# Editing a minibinder against a GNAT acetyltransferase domain

The starting design is a 64-residue minibinder that rests two helices and a long C-terminal loop against its target, an acetyltransferase (GNAT) domain-containing protein from Fictibacillus. Every structure and binding effect described here is computed, not measured.

Target sequence: MRKCSVNEMTIRRPAKTDQEELNELFIAVIKHTFKKEGLSHMTEEMEEEIEQKKQFLETDLVSNGIAHYFLIAVDADKNKIIGTIACGPANELILSGTNGVLKDCLEIGTVFVHPAYQKQGVGSALLSHLIRDMREKGIIRYCLDSGYKQAQNVWRNKLGEPSYFMEDYWGEGNHHMIWTKTI

Starting design: MEEFVEFKTEEERYEFFRREYEELRRLFRSGDDEEAYREHRRRIRYYLEQNGLQYTPGPFAKLL

Predicted structure:
């Protein structure tokens, strides 16, 4: 895969006019990730992921960022959307698996970086900006979870060890991890 | 498939979905019947949507 360098990046809220490009980014990132994880045969699951992210974005745009909240990263030189991050209500796997301990957390998700722009600090910049926005809104805690090994490595490097480690949850060597952080 | 499930308490809700996700993981780990896994995943999604709750489709829900 060809790498592209980003020289100038801006981070901002999405607008309605970004929706088509963001939907294309969701498709590209999700397909790429399923391929890297050896899951290309799981087409129904892939399509559900894509549809869910489209719905999250629509919810953000309709509610002006209240019911779901996105930030996007743009390569200013190319006028191209290269990454996303979002927060919203925590998913029920997290809530039921923690017996409601995390019911007052917002979940961070949809942390997508275009495959050609990865490993250039885009994800970290998006996370820093989102945390700042959450703090300004009075949010005091967030959570996120992952069952994907590559994502788990990324989050361990950024956040440290998970707060909840569900050993072999999806099969031998396939854990589920949940991070929680106070802002 | 039942059309309605009502929860009297949050504890009942968490216990219900914990059991549903345990069955989902069992079906996924066995690998014996992909359609049973998918049908159970759709069942979980159905109950989540009925109750206005956030969905995650199992091990593949969170991408980076």
């Amino acid at each position: 895969m060809r790498k592209c360098s980003v020289n100038e990046m801006t981070i901002r809220r999405p607008a309605k006019t970004d929706q088509e490009e963001l939907n294309e980014l969701f498709i590209a990132v999700i397909k790429h990730t399923f391929k890297k994880e050896g899951l290309s045969h799981m087409t129904e699951e892939m399509e559900e992921e894509i549809e869910q992210k489209k719905q999250f974005l629509e919810t953000d745009l309709v509610s002006n960022g209240i019911a779901h909240y996105f930030l996007i990263a743009v390569d200013a030189d190319k006028n191209k959307i290269i990454g996303t991050i979002a927060c919203g209500p925590a998913n029920e796997l997290i809530l039921s698996g923690t017996n409601g301990v995390l019911k007052d957390c917002l979940e961070i998700g949809t942390v997508f970086v275009h495959p050609a722009y990865q490993k250039q600090g885009v994800g970290s910049a998006l996370l820093s900006h989102l945390i700042r926005d959450m703090r300004e809104k009075g949010i005091i805690r967030y959570c996120l979870d992952s069952g994907y090994k590559q994502a788990q490595n990324v989050w361990r490097n950024k956040l440290g060890e998970p707060s909840y480690f569900m050993e072999d949850y999806w099969g031998e060597g396939n854990h589920h991890m949940i991070w929680t952080k106070t802002i | 498939m039942e059309e309605f499930v009502e929860f009297k308490t949050e504890e009942e809700r968490y216990e219900f979905f914990r059991r549903e996700y345990e069955e989902l993981r069992r079906l996924f780990r066995s690998g014996d019947d992909e359609e049973a896994y998918r049908e159970h995943r759709r069942r979980i999604r159905y109950y989540l949507e009925q109750n206005g709750l956030q969905y995650t489709p199992g091990p593949f829900a969170k991408l980076l």

The binder's first helix spans two target patches, one running from Glu92 to Lys103 and the other centred on Trp170. Its second helix presents arginines to target Glu44, Glu45 and Glu48. The loop passes target Asn91 and Asp145 and ends in two leucines among largely hydrophobic residues. Each mutant is compared with its parent, the best design at that point.

## P59F

Pro59, in the binder's loop, leans on target Trp170. Once P59F is introduced, the predicted interaction persists essentially unaltered, and the parent stays. The phenylalanine meets target Tyr148 instead, while binder Phe60 loses target Leu39, so gains and losses may cancel.

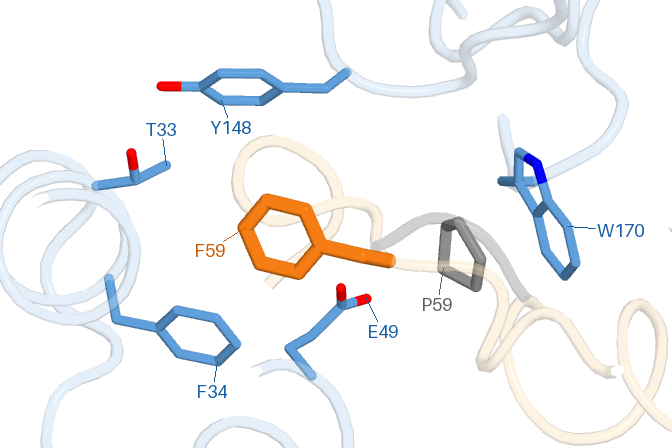
P59F near target Tyr148 and Trp170, with the old side chain gray, the new one orange and target residues blue. Here and below, any dashes link polar atoms that lie close in one sampled model; the text counts only contacts that most of the models share.

## I44V + T56S

Ile44 in the second helix has no stable target contact, while loop residue Thr56 touches target Asn91 and Leu93. With I44V + T56S, the binder is predicted to bind more avidly, and both edits are carried forward. Val44 still lacks a stable partner, Ser56 keeps the threonine's, and binder Lys62 gains target Gly109. These small changes do not clearly explain the improvement.

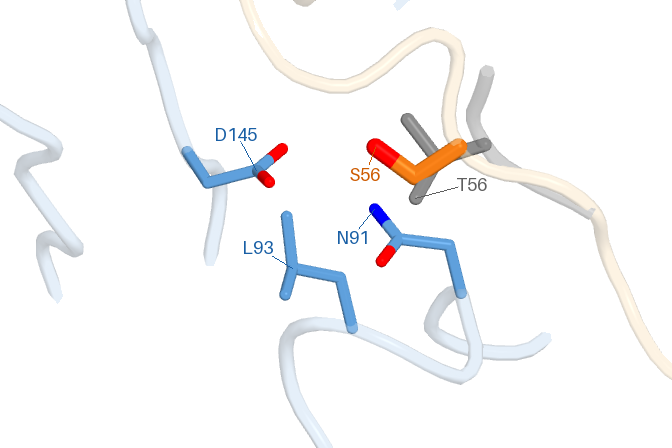
T56S beside target Asn91, Leu93 and Asp145.

## Y14E + F17L + R25E + L48S

On the binder's helices, Tyr14 covers target Leu95, Ser96, Asn99 and Gly100, Phe17 and Leu48 touch target Glu92, and Arg25 lies against target Tyr169 and Trp170. Swapping in these edits is expected to leave a far weaker binder, so they are discarded. The mutant cannot be placed reliably on the target. Lost packing and added negative charge near an acidic surface are plausible causes.

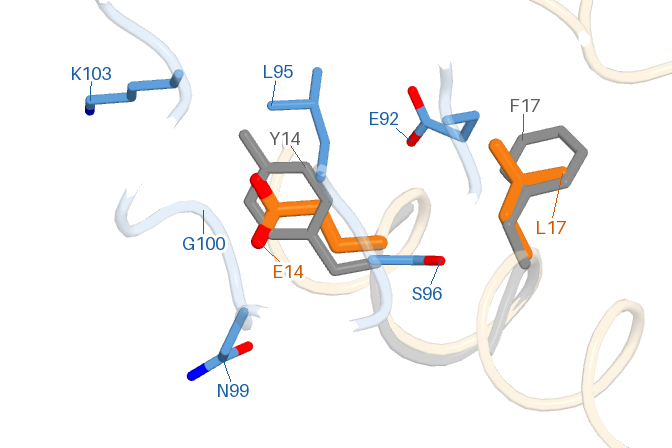
Y14E + F17L, overlaid on the parent's pose, near target Glu92, Leu95 and Asn99.

## R45N

Arg45 in the second helix rests against target Glu48. Against the parent, R45N is predicted to be about equivalent and is not retained. The asparagine only grazes Glu48, while binder Arg25 gains a hydrogen bond to the backbone of target Asp168. This arginine at position 45 appears dispensable.

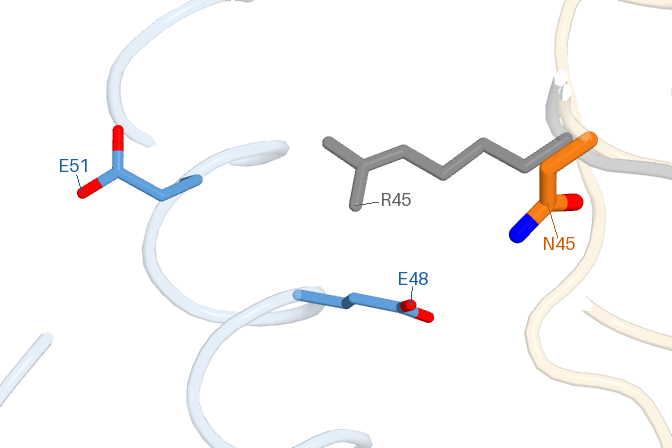
R45N beside target Glu48 and Glu51.

## Y14I + L53I + P59Y + F60A

Binder Tyr14 covers the target's Leu95 patch. In the loop, Leu53 brushes target Glu92, Pro59 touches target Trp170, and Phe60 meets target Leu39, Met42 and Glu45. Once these edits are introduced, the modelled interaction weakens sharply, and the parent stands.

Ile14 loses target Leu95 and Ser96, and Ala60 loses Leu39 and Met42, although Tyr59 picks up Leu39. Binder Gln54 also loses its backbone hydrogen bond with Glu92. Removing the rings at positions 14 and 60 probably costs more than the new tyrosine returns.

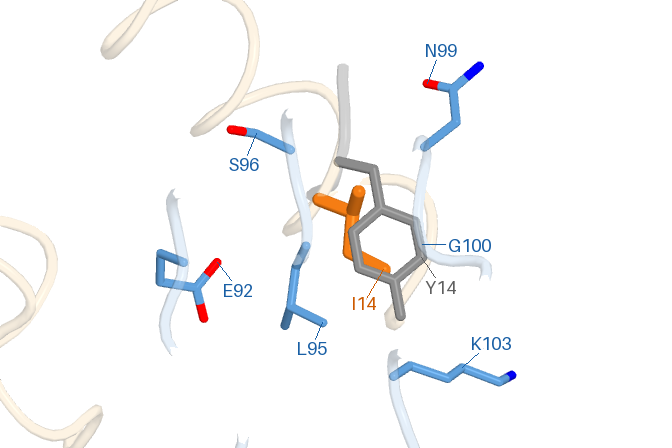
Y14I against target Leu95, Ser96, Asn99 and Gly100.

## R25I + R29Y + R38K + A61Q

Binder Arg25, Arg29 and Ala61 hydrogen-bond to the target backbone at Tyr169, Asp168 and Gly147 respectively, and Arg38 forms a salt bridge with target Glu45. With these edits, the binder is expected to bind far less avidly, and none is kept. All those bonds disappear, though Tyr29 finds the backbone of target Trp170. The combined polar losses may be responsible.

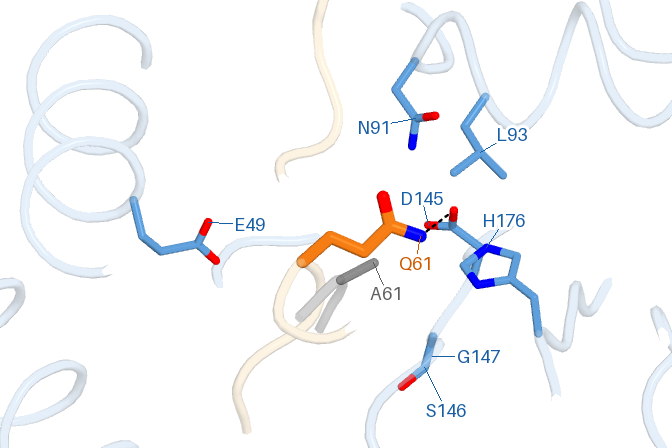
A61Q near target Asp145, Ser146 and Gly147.

## R41L

Arg41 in the second helix lies against target Glu45 and forms a salt bridge with target Glu48. Swapping in R41L leaves a much weaker predicted binder, so the arginine stays. Leucine scarcely reaches either glutamate, suggesting that this acidic patch needs a long, positively charged partner here.

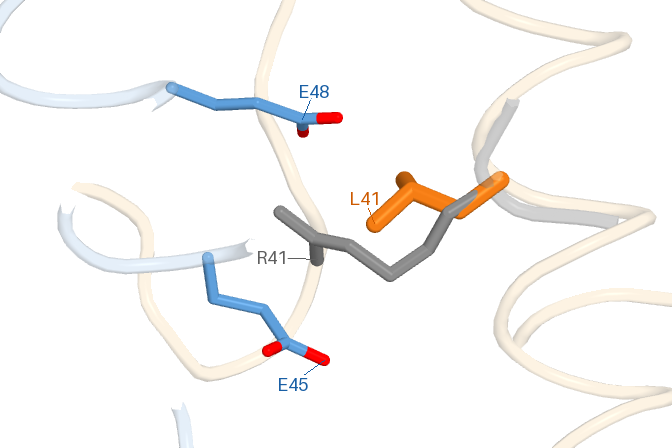
R41L facing target Glu45 and Glu48.

## E10D + F28Y + R29I + K62G

In the first helix, Glu10 pairs with target Lys103, while Phe28 and Arg29 touch target Trp170. Loop residue Lys62 forms salt bridges with target Glu107 and Asp145. Against the parent, this mutant is computed to bind more strongly, and it becomes the new parent.

Tyr28 and Ile29 still touch Trp170, but Asp10 and Gly62 give up the salt bridges. Binder Phe60 gains target Phe34 and Tyr148, and Arg25 bonds to the backbone of target Asp168. Glycine may let the loop settle better, though no edit can be credited alone.

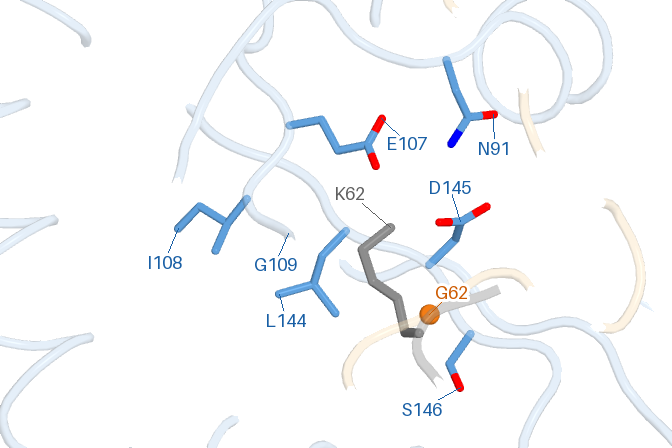
K62G near target Glu107, Asp145 and Ser146.

## R18T + Y37A

Arg18 in the first helix grazes target Ser96, and Tyr37 in the second leans on target Glu45. Once R18T + Y37A is introduced, the predicted interaction weakens greatly, and the pair is dropped. Thr18 still grazes Ser96, while Ala37 loses its contact. So modest a change hardly explains the decline; the larger residues might also support the binder's fold.

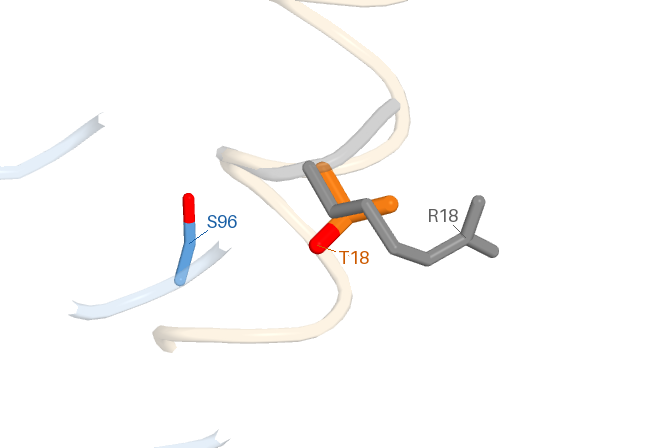
R18T beside target Ser96.

## L53A

Loop residue Leu53 makes only glancing contact with target Glu92. With L53A, the binder is predicted to bind much less avidly, so leucine remains. Alanine touches Glu92 just as lightly, but packing is lost between binder Arg13 and Glu92 and between binder Phe60 and target Tyr148, while other contacts form. Leucine may help position the loop.

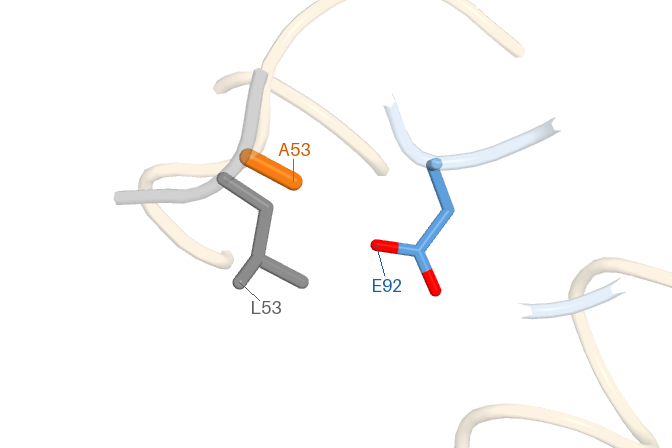
L53A beside target Glu92.

## E2P

Glu2, near the binder's N-terminus, makes no lasting target contact. Swapping in E2P is expected to leave a stronger binder, and this mutant becomes the parent. Proline makes no lasting contact either, yet binder Leu63 and Leu64 gain target Phe34 and Trp155 respectively. The benefit is presumably indirect.

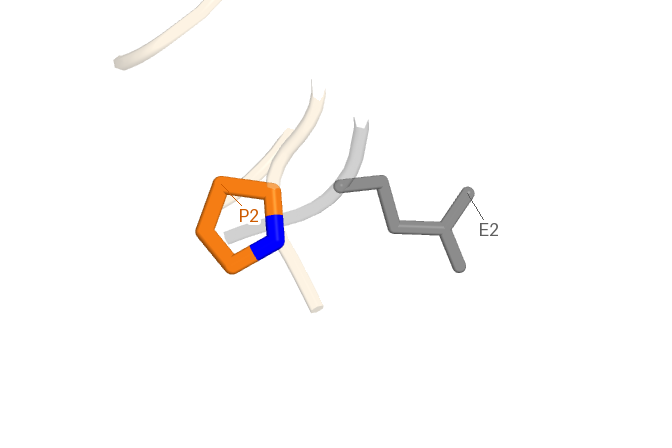
E2P, with no target residue near enough to draw.

## R25M

Arg25 in the first helix lies on target Tyr169 and Trp170 and hydrogen-bonds to the backbone of Asp168 and Tyr169. Against the parent, R25M is predicted to be far weaker and is set aside. Methionine preserves the packing but forms neither bond, and binder Tyr28 loses Trp170. Arginine's hydrogen-bond donors therefore seem to matter beyond its bulk.

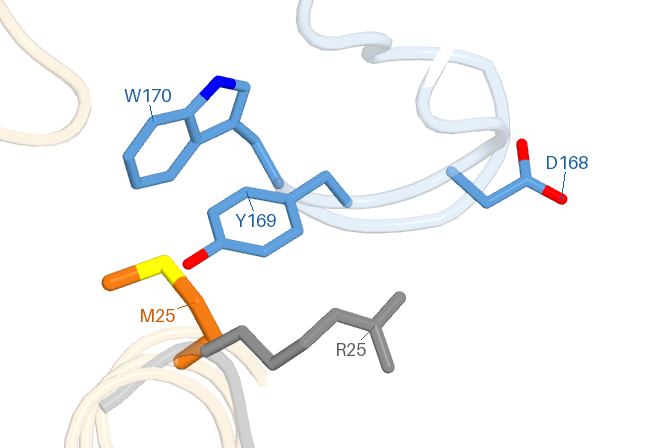
R25M against target Asp168, Tyr169 and Trp170.

## Y14F + Q54R + P59F + L64V

Binder Tyr14 covers the target's Leu95 patch, Gln54 touches target Pro89, Ala90 and Asn91, and Pro59 meets target Trp170. Leu64 nestles among target Val111, Ala151, Val154 and Trp155. Once these edits are introduced, the computed interaction weakens, and the parent is retained.

Both phenylalanines keep their predecessors' contacts, and Arg54 adds a salt bridge to target Glu107 but loses Ala90. Val64 only skims the target, making an underfilled pocket a likely contributor.

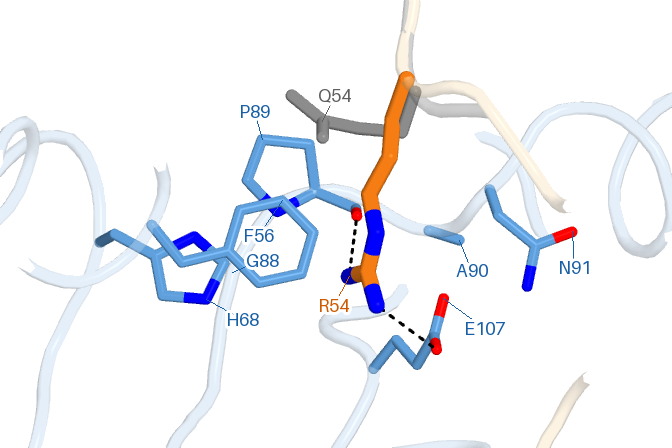
Q54R among target Phe56, Pro89, Asn91 and Glu107.

## R18D + E22A + I29V + G62Q

In this parent, Arg18 hydrogen-bonds to target Ser96 and Asn99, Glu22 touches target Tyr169, Ile29 meets target Trp170 and Gly171, and Gly62 brushes target Asp145. With these edits, the binder is expected to bind far less avidly, and all are rejected.

Asp18 loses the hydrogen bonds and Ala22 its contact, while Val29 keeps its partners. Gln62 gains a bond to the backbone of target Ile108, apparently too little to offset the first helix's losses.

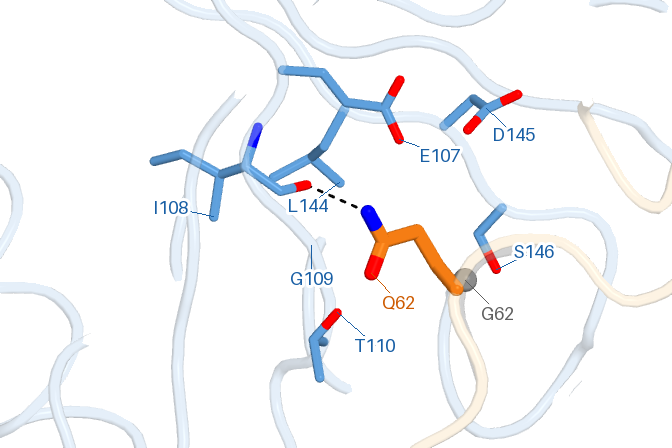
G62Q near target Ile108, Leu144, Asp145 and Ser146.

## Q54H

Loop residue Gln54 runs along target Pro89, Ala90 and Asn91, its backbone bonded to that of target Glu92. Swapping in Q54H leaves a weaker predicted binder, so glutamine stays. Histidine preserves the bond but trades Ala90 for target Phe56. The ring may fit less well than the slimmer amide.

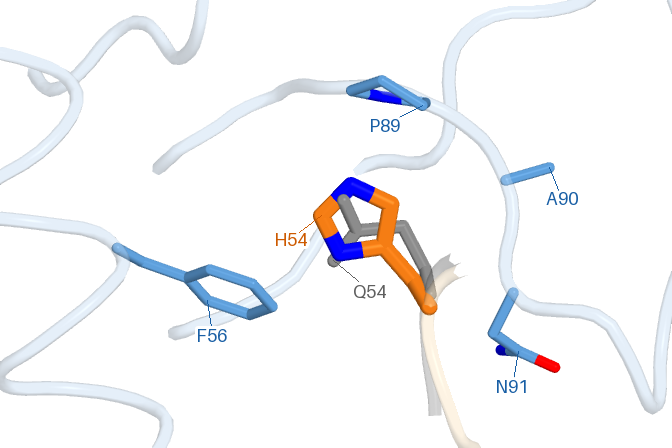
Q54H among target Phe56, Pro89, Ala90 and Asn91.

## R42L + L64E

Arg42 in the second helix pairs with target Glu44, and Leu64 occupies the target's hydrophobic pocket. Against the parent, R42L + L64E is modelled as weaker and is not adopted. Leu42 forfeits the salt bridge, although binder Arg38 takes it up. Glu64 touches target Val111 and Phe112 but leaves Ala151, Val154 and Trp155, probably because a carboxylate suits that surface poorly. Either edit could contribute.

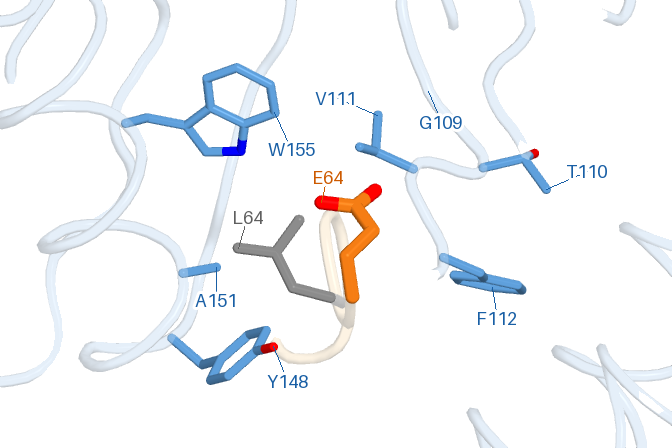
L64E near target Val111, Phe112, Ala151 and Trp155.

## A61V

Loop residue Ala61 shares a backbone hydrogen bond with target Gly147. With A61V, the binder is predicted to bind less avidly, and alanine is kept. Valine retains the bond and adds contact with target Asp145, so the contacts do not explain the decline. Its branched side chain might strain the loop.

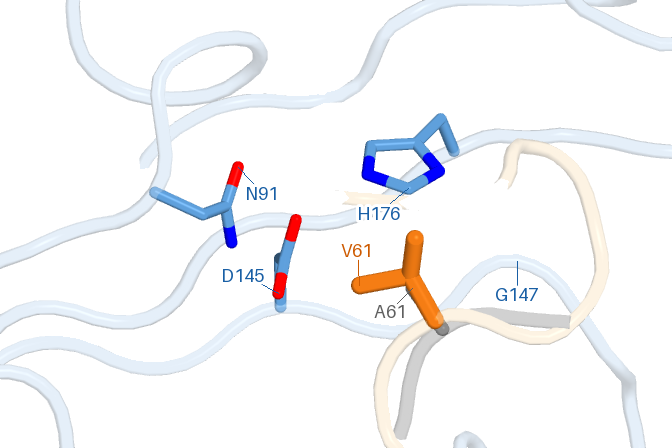
A61V near target Asp145, Gly147 and His176.

## The resulting design

The best design overall carries E2P + E10D + F28Y + R29I + I44V + T56S + K62G. It is predicted to bind far better than the starting design, with a confidently modelled interface.

Final sequence: MPEFVEFKTDEERYEFFRREYEELRRLYISGDDEEAYREHRRRVRYYLEQNGLQYSPGPFAGLL

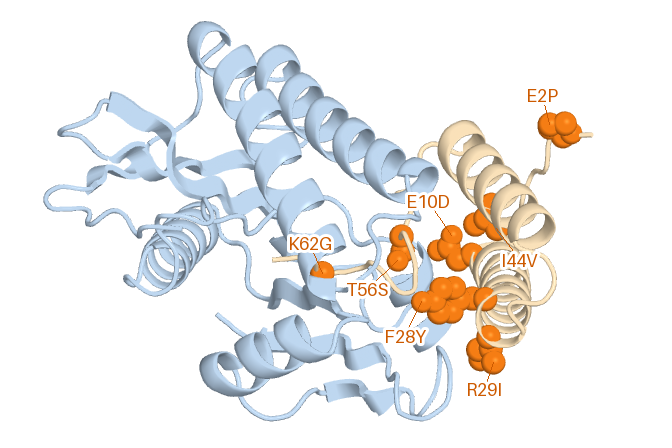
The final complex, with the target pale blue, the binder pale orange and side chains that differ from the start as orange spheres.

## What this target asks of a binder

The predictions most clearly favor arginine at binder position 25, donating hydrogen bonds to the backbone of target Asp168 and Tyr169, and at position 41, facing target Glu45 and Glu48. Hydrophobic replacements are costly at both. In the binder's loop, single edits favor leucine over alanine at 53, glutamine over histidine at 54 and alanine over valine at 61, whereas position 45 tolerates asparagine and 59 phenylalanine.

Combined edits point, less certainly, to aromatic residues at binder positions 14 and 60, arginine at 18, and leucine at 64 to fill the pocket by target Val111 and Trp155. The salt bridges from binder positions 10 and 62 appear expendable. Overall, the predictions favor preserving the key arginines and hydrophobic anchors, and avoiding cuts to a side chain merely because it makes little contact with the target.